Student: What surface does this 70-residue minibinder cover on its target, a ParB/RepB/Spo0J family partition protein from Actinoplanes?

Target: MSEPVEIRLDRLLFPRPVPAGCDWAVIGLWVTHQRKTSSPVDPPIVVRPEGDYYRIVDGRHRTIAGHLAGRDAIAAIVEPNDE

Starting binder: SSKRELIRRLARLARQFMERLERNGQGRNRHEAFSRFMREFIRVLNRIIRGDDDAADDVDALAARFGLRA

A model of the two together, with the target as the first chain:
């Protein structure tokens, strides 16, 4: 089991094509939470390495909310590419 | 503009849009409007993160398209 690491938000890419719609209420709740605390998001998002960046596998709402809350980084689990 | 500055500008636009929807949006129309905005927000954000030369123009175009203050 990988330990979560803090990954810079400006290294995280959203997948293409963009998954079905974003939930307004979910994003709002995560913005409130991330503004009120400095704690890492729980559960951490899931990403995979992609060159100099990471691709988001799971956690797009938490990632969007991190940007809106003014965070610099987010807790993530890095999955290996292939295998 | 630097990558961080552009991201901050984009985040401000998103907050403005959400405030507008809170005041004026209702029900299904709110959901559809939010989804349309967020698709463009995500597209522009990816371009900023990748460092694409035209990303600042995309932020301006997004603001204009949705009637937001840049």
């Amino acid at each position: 089991m990988s330990e979560p690491v803090e990954i810079r938000l400006d290294r995280l890419l959203f997948p293409r094509p963009v998954p079905a719609g974003c939930d307004w209420a979910v994003i709002g709740l995560w913005v409130t939470h991330q503004r009120k605390t400095s704690s890492p998001v729980d559960p951490p998002i899931v990403v995979r390495p992609e060159g100099d960046y990471y691709r988001i596998v799971d956690g797009r709402h938490r990632t969007i909310a991190g940007h809106l809350a003014g965070r610099d980084a987010i807790a993530a689990i890095v999955e290996p590419n292939d295998e | 503009s630097s990558k961080r500055e552009l991201i901050r500008r984009l985040a401000r636009l998103a907050r403005q849009f959400m405030e507008r929807l809170e005041r004026n949006g209702q029900g299904r129309n709110r959901h559809e409007a939010f989804s349309r905005f967020m698709r463009e927000f995500i597209r522009v954000l990816n371009r900023i993160i990748r460092g694409d030369d035209d990303a600042a123009d995309d932020v301006d175009a997004l603001a204009a398209r949705f009637g937001l203050r840049a």

Tutor: Two binder helices lie across the target's loop residues from D10 to C22 and a largely hydrophobic helical surface that includes W24, I27, I64, H67 and L68. These complexes are modeled, and every binding outcome is a prediction rather than a measurement.

Student: Take the starting binder as the baseline. Hypothetically, would K3→I/F41→M make it worse at binding or better?

Tutor: Worse, by prediction. Binder K3 rests against target D10, which isoleucine hardly reaches. Binder F41 grazes target I64 and L68, and methionine grazes only I64. Losing a positive charge beside an aspartate may hurt, though either substitution could be responsible.

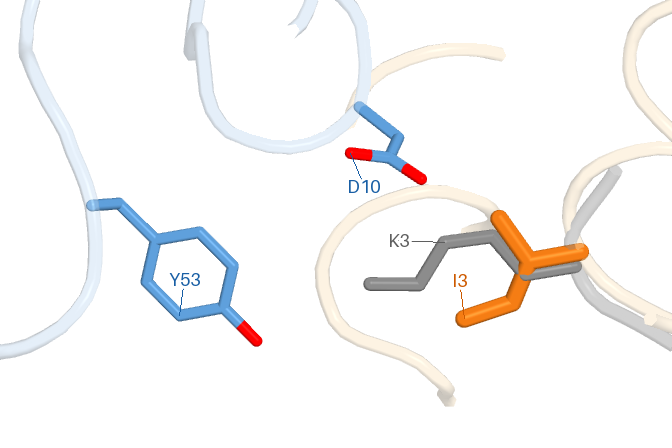
K3→I near target D10 and Y53, with the old side chain gray, the new one orange and target residues blue. These views use one predicted model apiece and draw its polar contacts as dashes; the text goes by what most predictions agree on, which may be fewer bonds.

Student: True or false: with R15→W/R30→F, the binder no longer binds as well as the baseline.

Tutor: False; it is predicted to bind better. In the first helix, W15 keeps arginine's hydrogen bond to the target's L68 backbone and adds packing against target W24, V31, R35 and L68. In the second, F30 meets target W24, as arginine does. Aromatic rings probably suit this greasy patch better than charged groups. Both substitutions enter the baseline.

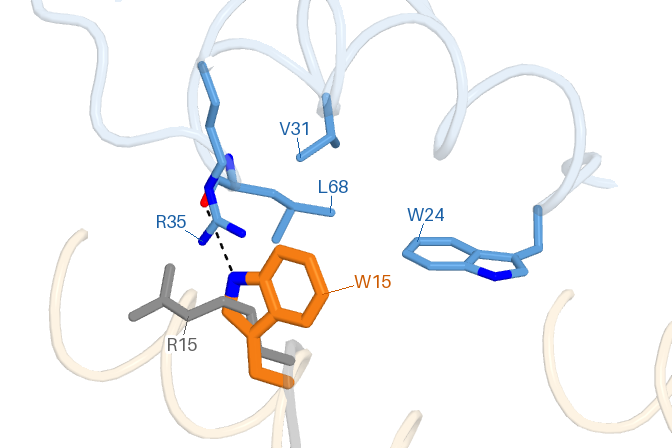
R15→W with target W24, V31, R35 and L68.

Student: Does F34→I/R39→F give the target a stronger partner than that baseline?

Tutor: No, a weaker one in the model. Binder F34, in the second helix, spans target C22, W24 and I27, while isoleucine reaches only W24. The new F39 meets target V18, but binder W15 and F30 both lose W24. Loosened packing around that tryptophan seems to outweigh the gain.

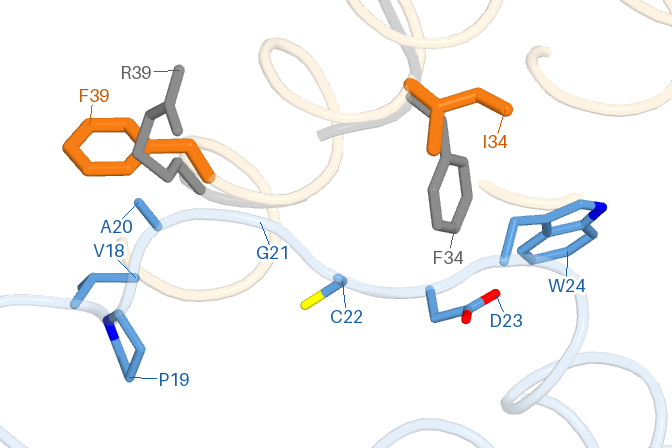
F34→I/R39→F beside the target stretch from V18 to W24.

Student: What is the expected binding outcome of L21→S/R43→E?

Tutor: Probably improved binding. Binder R43 has no lasting partner, whereas glutamate forms a salt bridge with target R16 and leans on V18. Binder position 21 makes no stable contact as either leucine or serine. The charge pairing is the likelier explanation, though it is not isolated. Both substitutions carry forward.

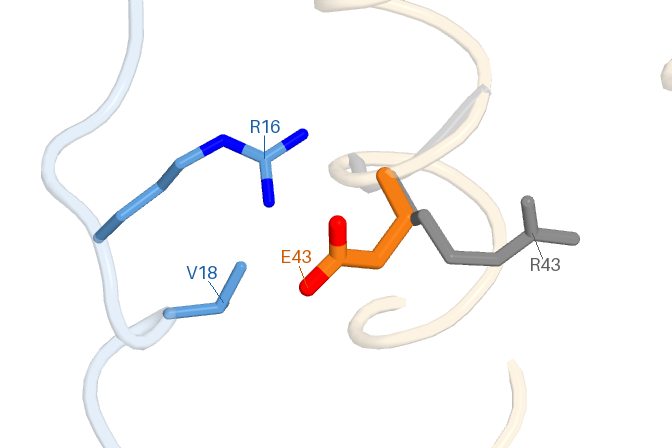
R43→E with target R16 and V18.

Student: Predict the direction in which F17→M/S35→N shifts affinity.

Tutor: Downward; affinity likely drops. Binder S35 hydrogen-bonds to the target's C22 backbone, while asparagine here only brushes G21 and C22. Neither residue at binder position 17 holds a target contact, yet binder W15 and F30 lose target W24, perhaps through a shift in the binder's own packing.

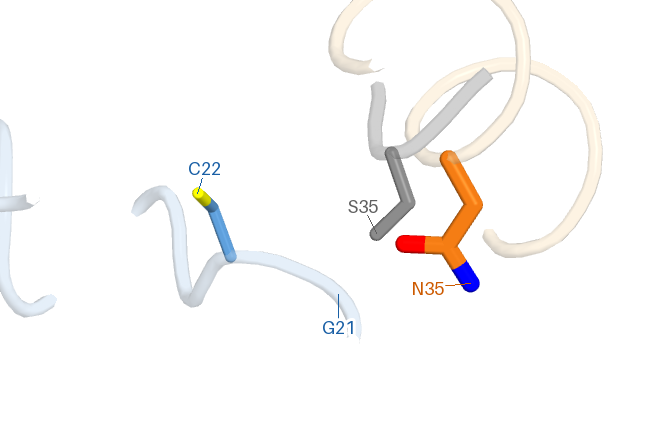
S35→N with target G21 and C22.

Student: Can the F34→H/S35→N variant out-bind the baseline?

Tutor: No, it is predicted to fall far short. Histidine keeps target W24 but gives up C22 and I27, and asparagine again lacks serine's backbone bond. Binder W15 also loses target W24 and its bond to L68. A smaller, more polar ring seems poorly suited to position 34.

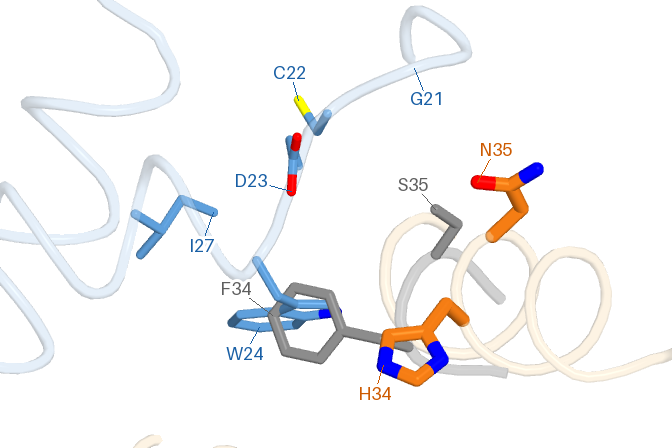
F34→H/S35→N with target G21, C22, D23, W24 and I27.

Student: Would F30→L/I49→L make binding worse or better?

Tutor: Much worse, as modeled. Leucine at binder position 30 loses the ring's contact with target W24. Farther along the second helix, L49 retains target D10, L13 and a backbone hydrogen bond with Y53, but no longer packs against R11 or Y53. Both replacements are hydrophobic, so shape and reach apparently matter too.

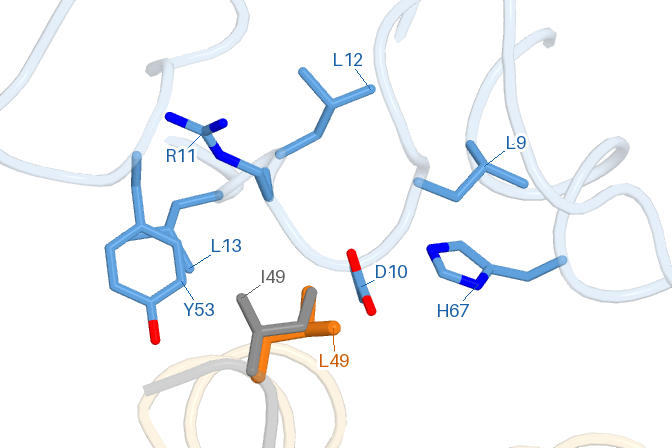
I49→L with target residues including D10, R11, L13 and Y53.

Student: True or false: A11→L/F34→V binds less well than the baseline.

Tutor: True, and the predicted loss is large. Leucine turns alanine's glancing contact with target H67 and L68 into packing. Valine, however, scarcely reaches target C22 and W24 and loses I27, while binder F30 also parts from W24. Shrinking position 34 plausibly costs more than leucine adds.

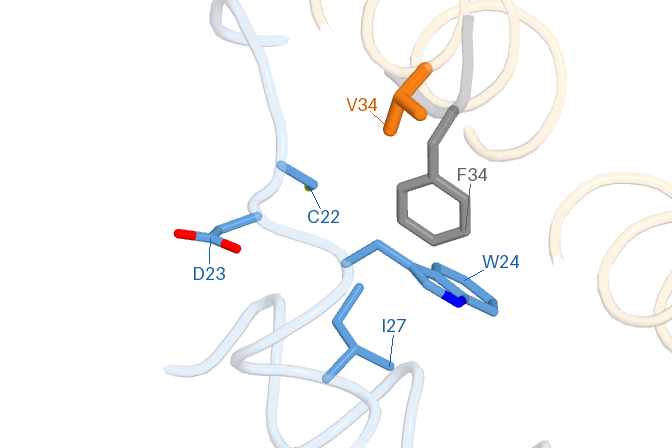
F34→V with target C22, D23, W24 and I27.

Student: Would the target find a stronger partner in A11→V/S35→N?

Tutor: Yes, a stronger one is predicted. Valine, in the first helix, settles against target H67 and L68, which alanine only skims. This time asparagine keeps the bond to the target's C22 backbone and also lies against G21 and C22. Since S35→N appears in weaker variants too, its value may depend on the accompanying substitutions. This variant becomes the baseline.

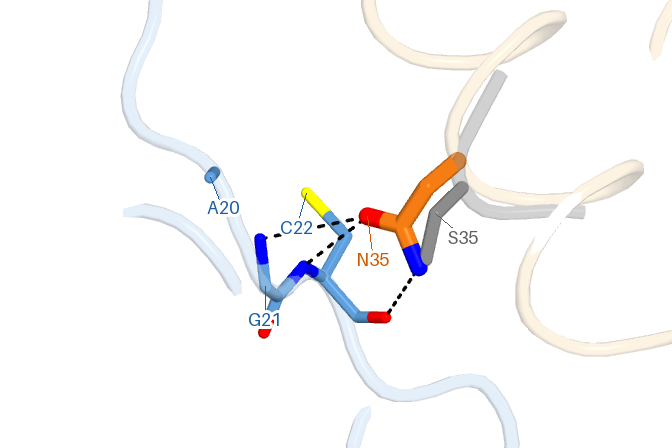
S35→N with target A20, G21 and C22.

Student: What outcome should I expect from E43→T/L45→Y?

Tutor: Probably greatly diminished binding. Threonine loses glutamate's salt bridge to target R16 and its contact with V18. Tyrosine keeps leucine's partners, target F14 and H67, and adds a hydrogen bond to H67, but binder I42 leaves target I64. The lost charge pair, the larger ring or both may be responsible.

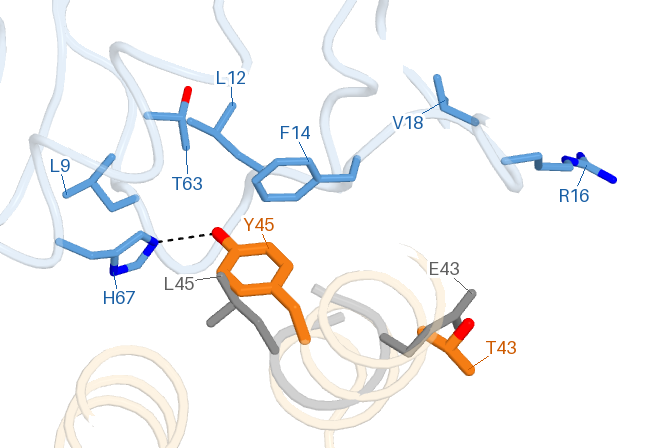
E43→T/L45→Y with target residues including F14, R16, V18 and H67.

Student: Which way does M38→F/R50→F move affinity?

Tutor: Downward; predicted affinity drops sharply. Binder M38 spans target C22 and I64, while phenylalanine keeps only I64. At binder position 50, phenylalanine trades target L13 for Y53 and removes a positive charge near target R55. Binder W15 also loses target W24 and R35. A rigid ring may fit position 38 less well than flexible methionine.

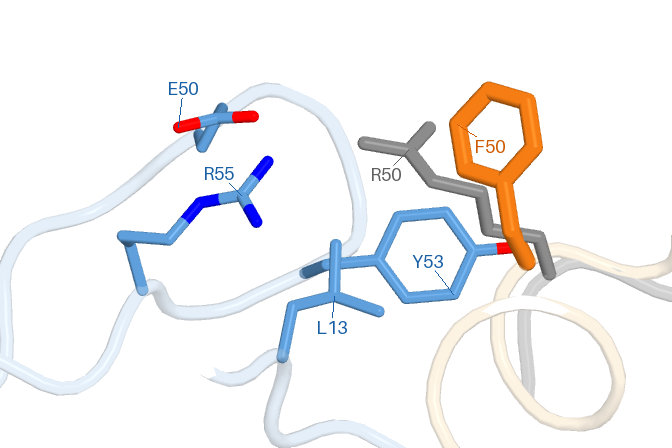
R50→F with target L13, E50, Y53 and R55.

Student: Can Q26→D/I42→S bind more tightly than the baseline?

Tutor: No, it is expected to fall short. Binder I42 sits among target F14, V18 and I64, and the small, polar serine misses I64. In the binder's loop, aspartate loses glutamine's faint touch on target W24. Poorer hydrophobic coverage at position 42 seems the likelier cost.

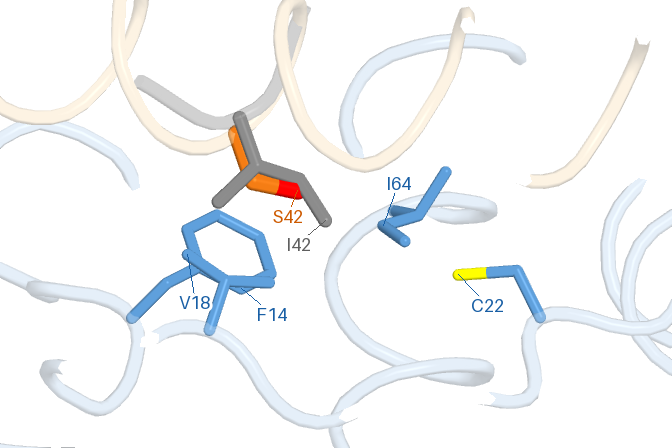
I42→S with target F14, V18, C22 and I64.

Student: Suppose the binder carries N35→K/I49→G. Is it worse or better?

Tutor: Far worse, by prediction. Lysine abandons asparagine's contacts with target G21 and C22. Glycine preserves the backbone bond to target Y53, but has no side chain to cover D10, R11, L13 and Y53, and may also destabilize the helix.

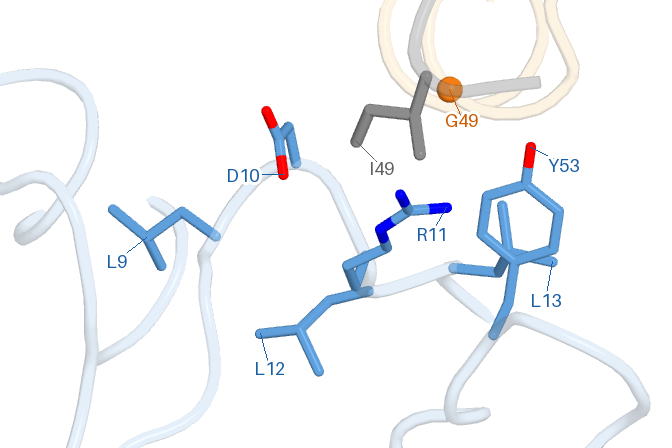
I49→G with target L9 through L13 and Y53.

Student: True or false: I42→L/R50→Y no longer matches the baseline.

Tutor: False; its predicted binding is about the same. Leucine keeps isoleucine's partners, target F14, V18 and I64. Tyrosine retains target L13, adds Y53 and hydrogen-bonds to R55, where arginine presents a like charge. These contacts look favorable and don't explain the tie. The baseline stays.

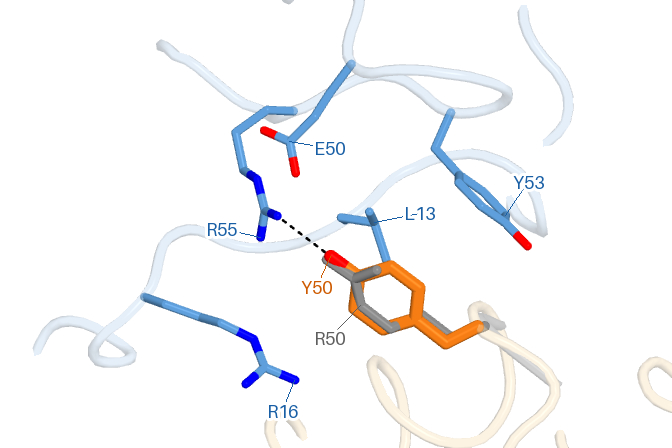
R50→Y with target L13, R16, E50, Y53 and R55.

Student: Does F34→Y/L45→I make a stronger partner for the target?

Tutor: No, a much weaker one in the model. Tyrosine hydrogen-bonds to the target backbone at C22 and W24 but loses I27. Meanwhile binder N35 loses its own bond to C22, and binder W15 leaves W24. Isoleucine keeps leucine's contacts with target F14 and H67. Accommodating the hydroxyl may disturb the neighboring contacts.

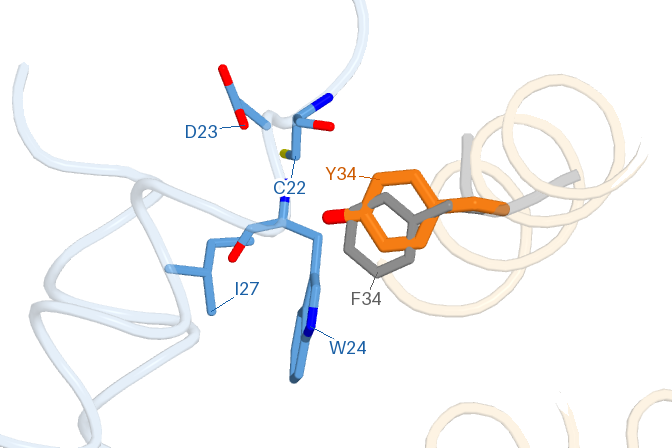
F34→Y with target C22, D23, W24 and I27.

Student: What is expected of F30→W/F34→I?

Tutor: Probably diminished binding. Tryptophan contacts target W24 just as phenylalanine does, while isoleucine again misses target C22 and I27. Binder W15 also loses W24. A bigger ring at position 30 apparently cannot make up for the missing one at 34.

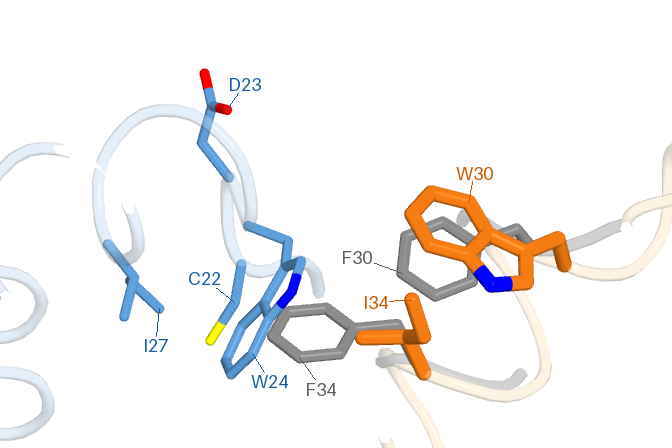
F30→W/F34→I with target C22, D23, W24 and I27.

Student: In which direction should F34→M/R50→E shift affinity?

Tutor: Downward, the prediction says. Glutamate keeps target L13 and replaces arginine's like-charge encounter with target R55 with a salt bridge to R16. But methionine holds only target W24, losing C22 and I27, and binder W15 slips off W24. The better charge match seems too little to offset that packing.

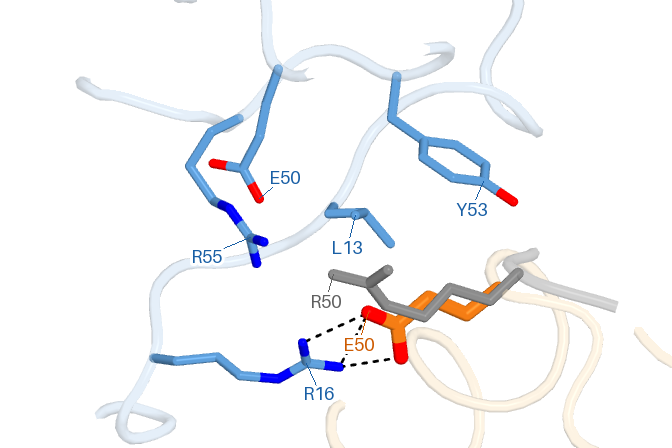
R50→E with target L13, R16, E50, Y53 and R55.

Student: Which design is best overall?

Tutor: The one carrying A11→V/R15→W/L21→S/R30→F/S35→N/R43→E. It is predicted to bind far better than the starting binder, and its interface is modeled with confidence.

Final binder: SSKRELIRRLVRLAWQFMERSERNGQGRNFHEAFNRFMREFIEVLNRIIRGDDDAADDVDALAARFGLRA

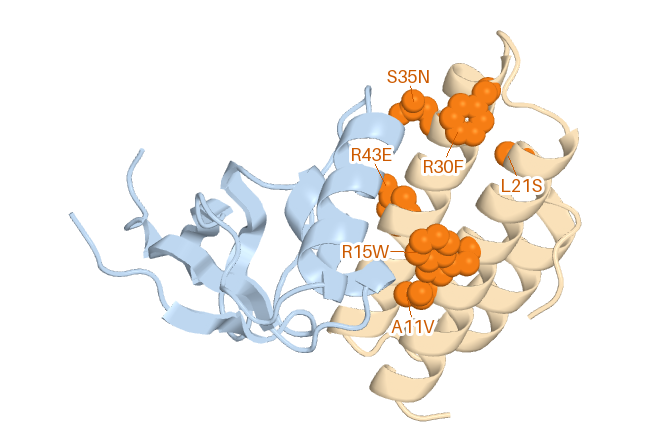
The whole final complex, with the target pale blue, the binder pale orange and side chains that differ from the start as orange spheres.

Student: What does this target want from a binder?

Tutor: The predictions favor aromatic binder residues, W15, F30 and F34, around target W24. Every variant replacing F34 fares worse, though substitutions come in pairs, so individual roles remain inferences.

They also favor well-fitted hydrophobic side chains: binder V11 against target H67 and L68, M38 against C22 and I64, isoleucine or leucine at 42 against F14, V18 and I64, L45 against F14 and H67, and I49 against the D10 loop and Y53. Among polar contacts, they favor binder E43 opposite target R16, with binder N35, given suitable surroundings, and the unvaried N46 bonding to the target backbone.

They argue against small or polar replacements at binder positions 34, 42 and 49, and suggest caution with rings at 38 and 45. Above all, they disfavor gaining a hydrogen bond or salt bridge at the expense of the packing around target W24.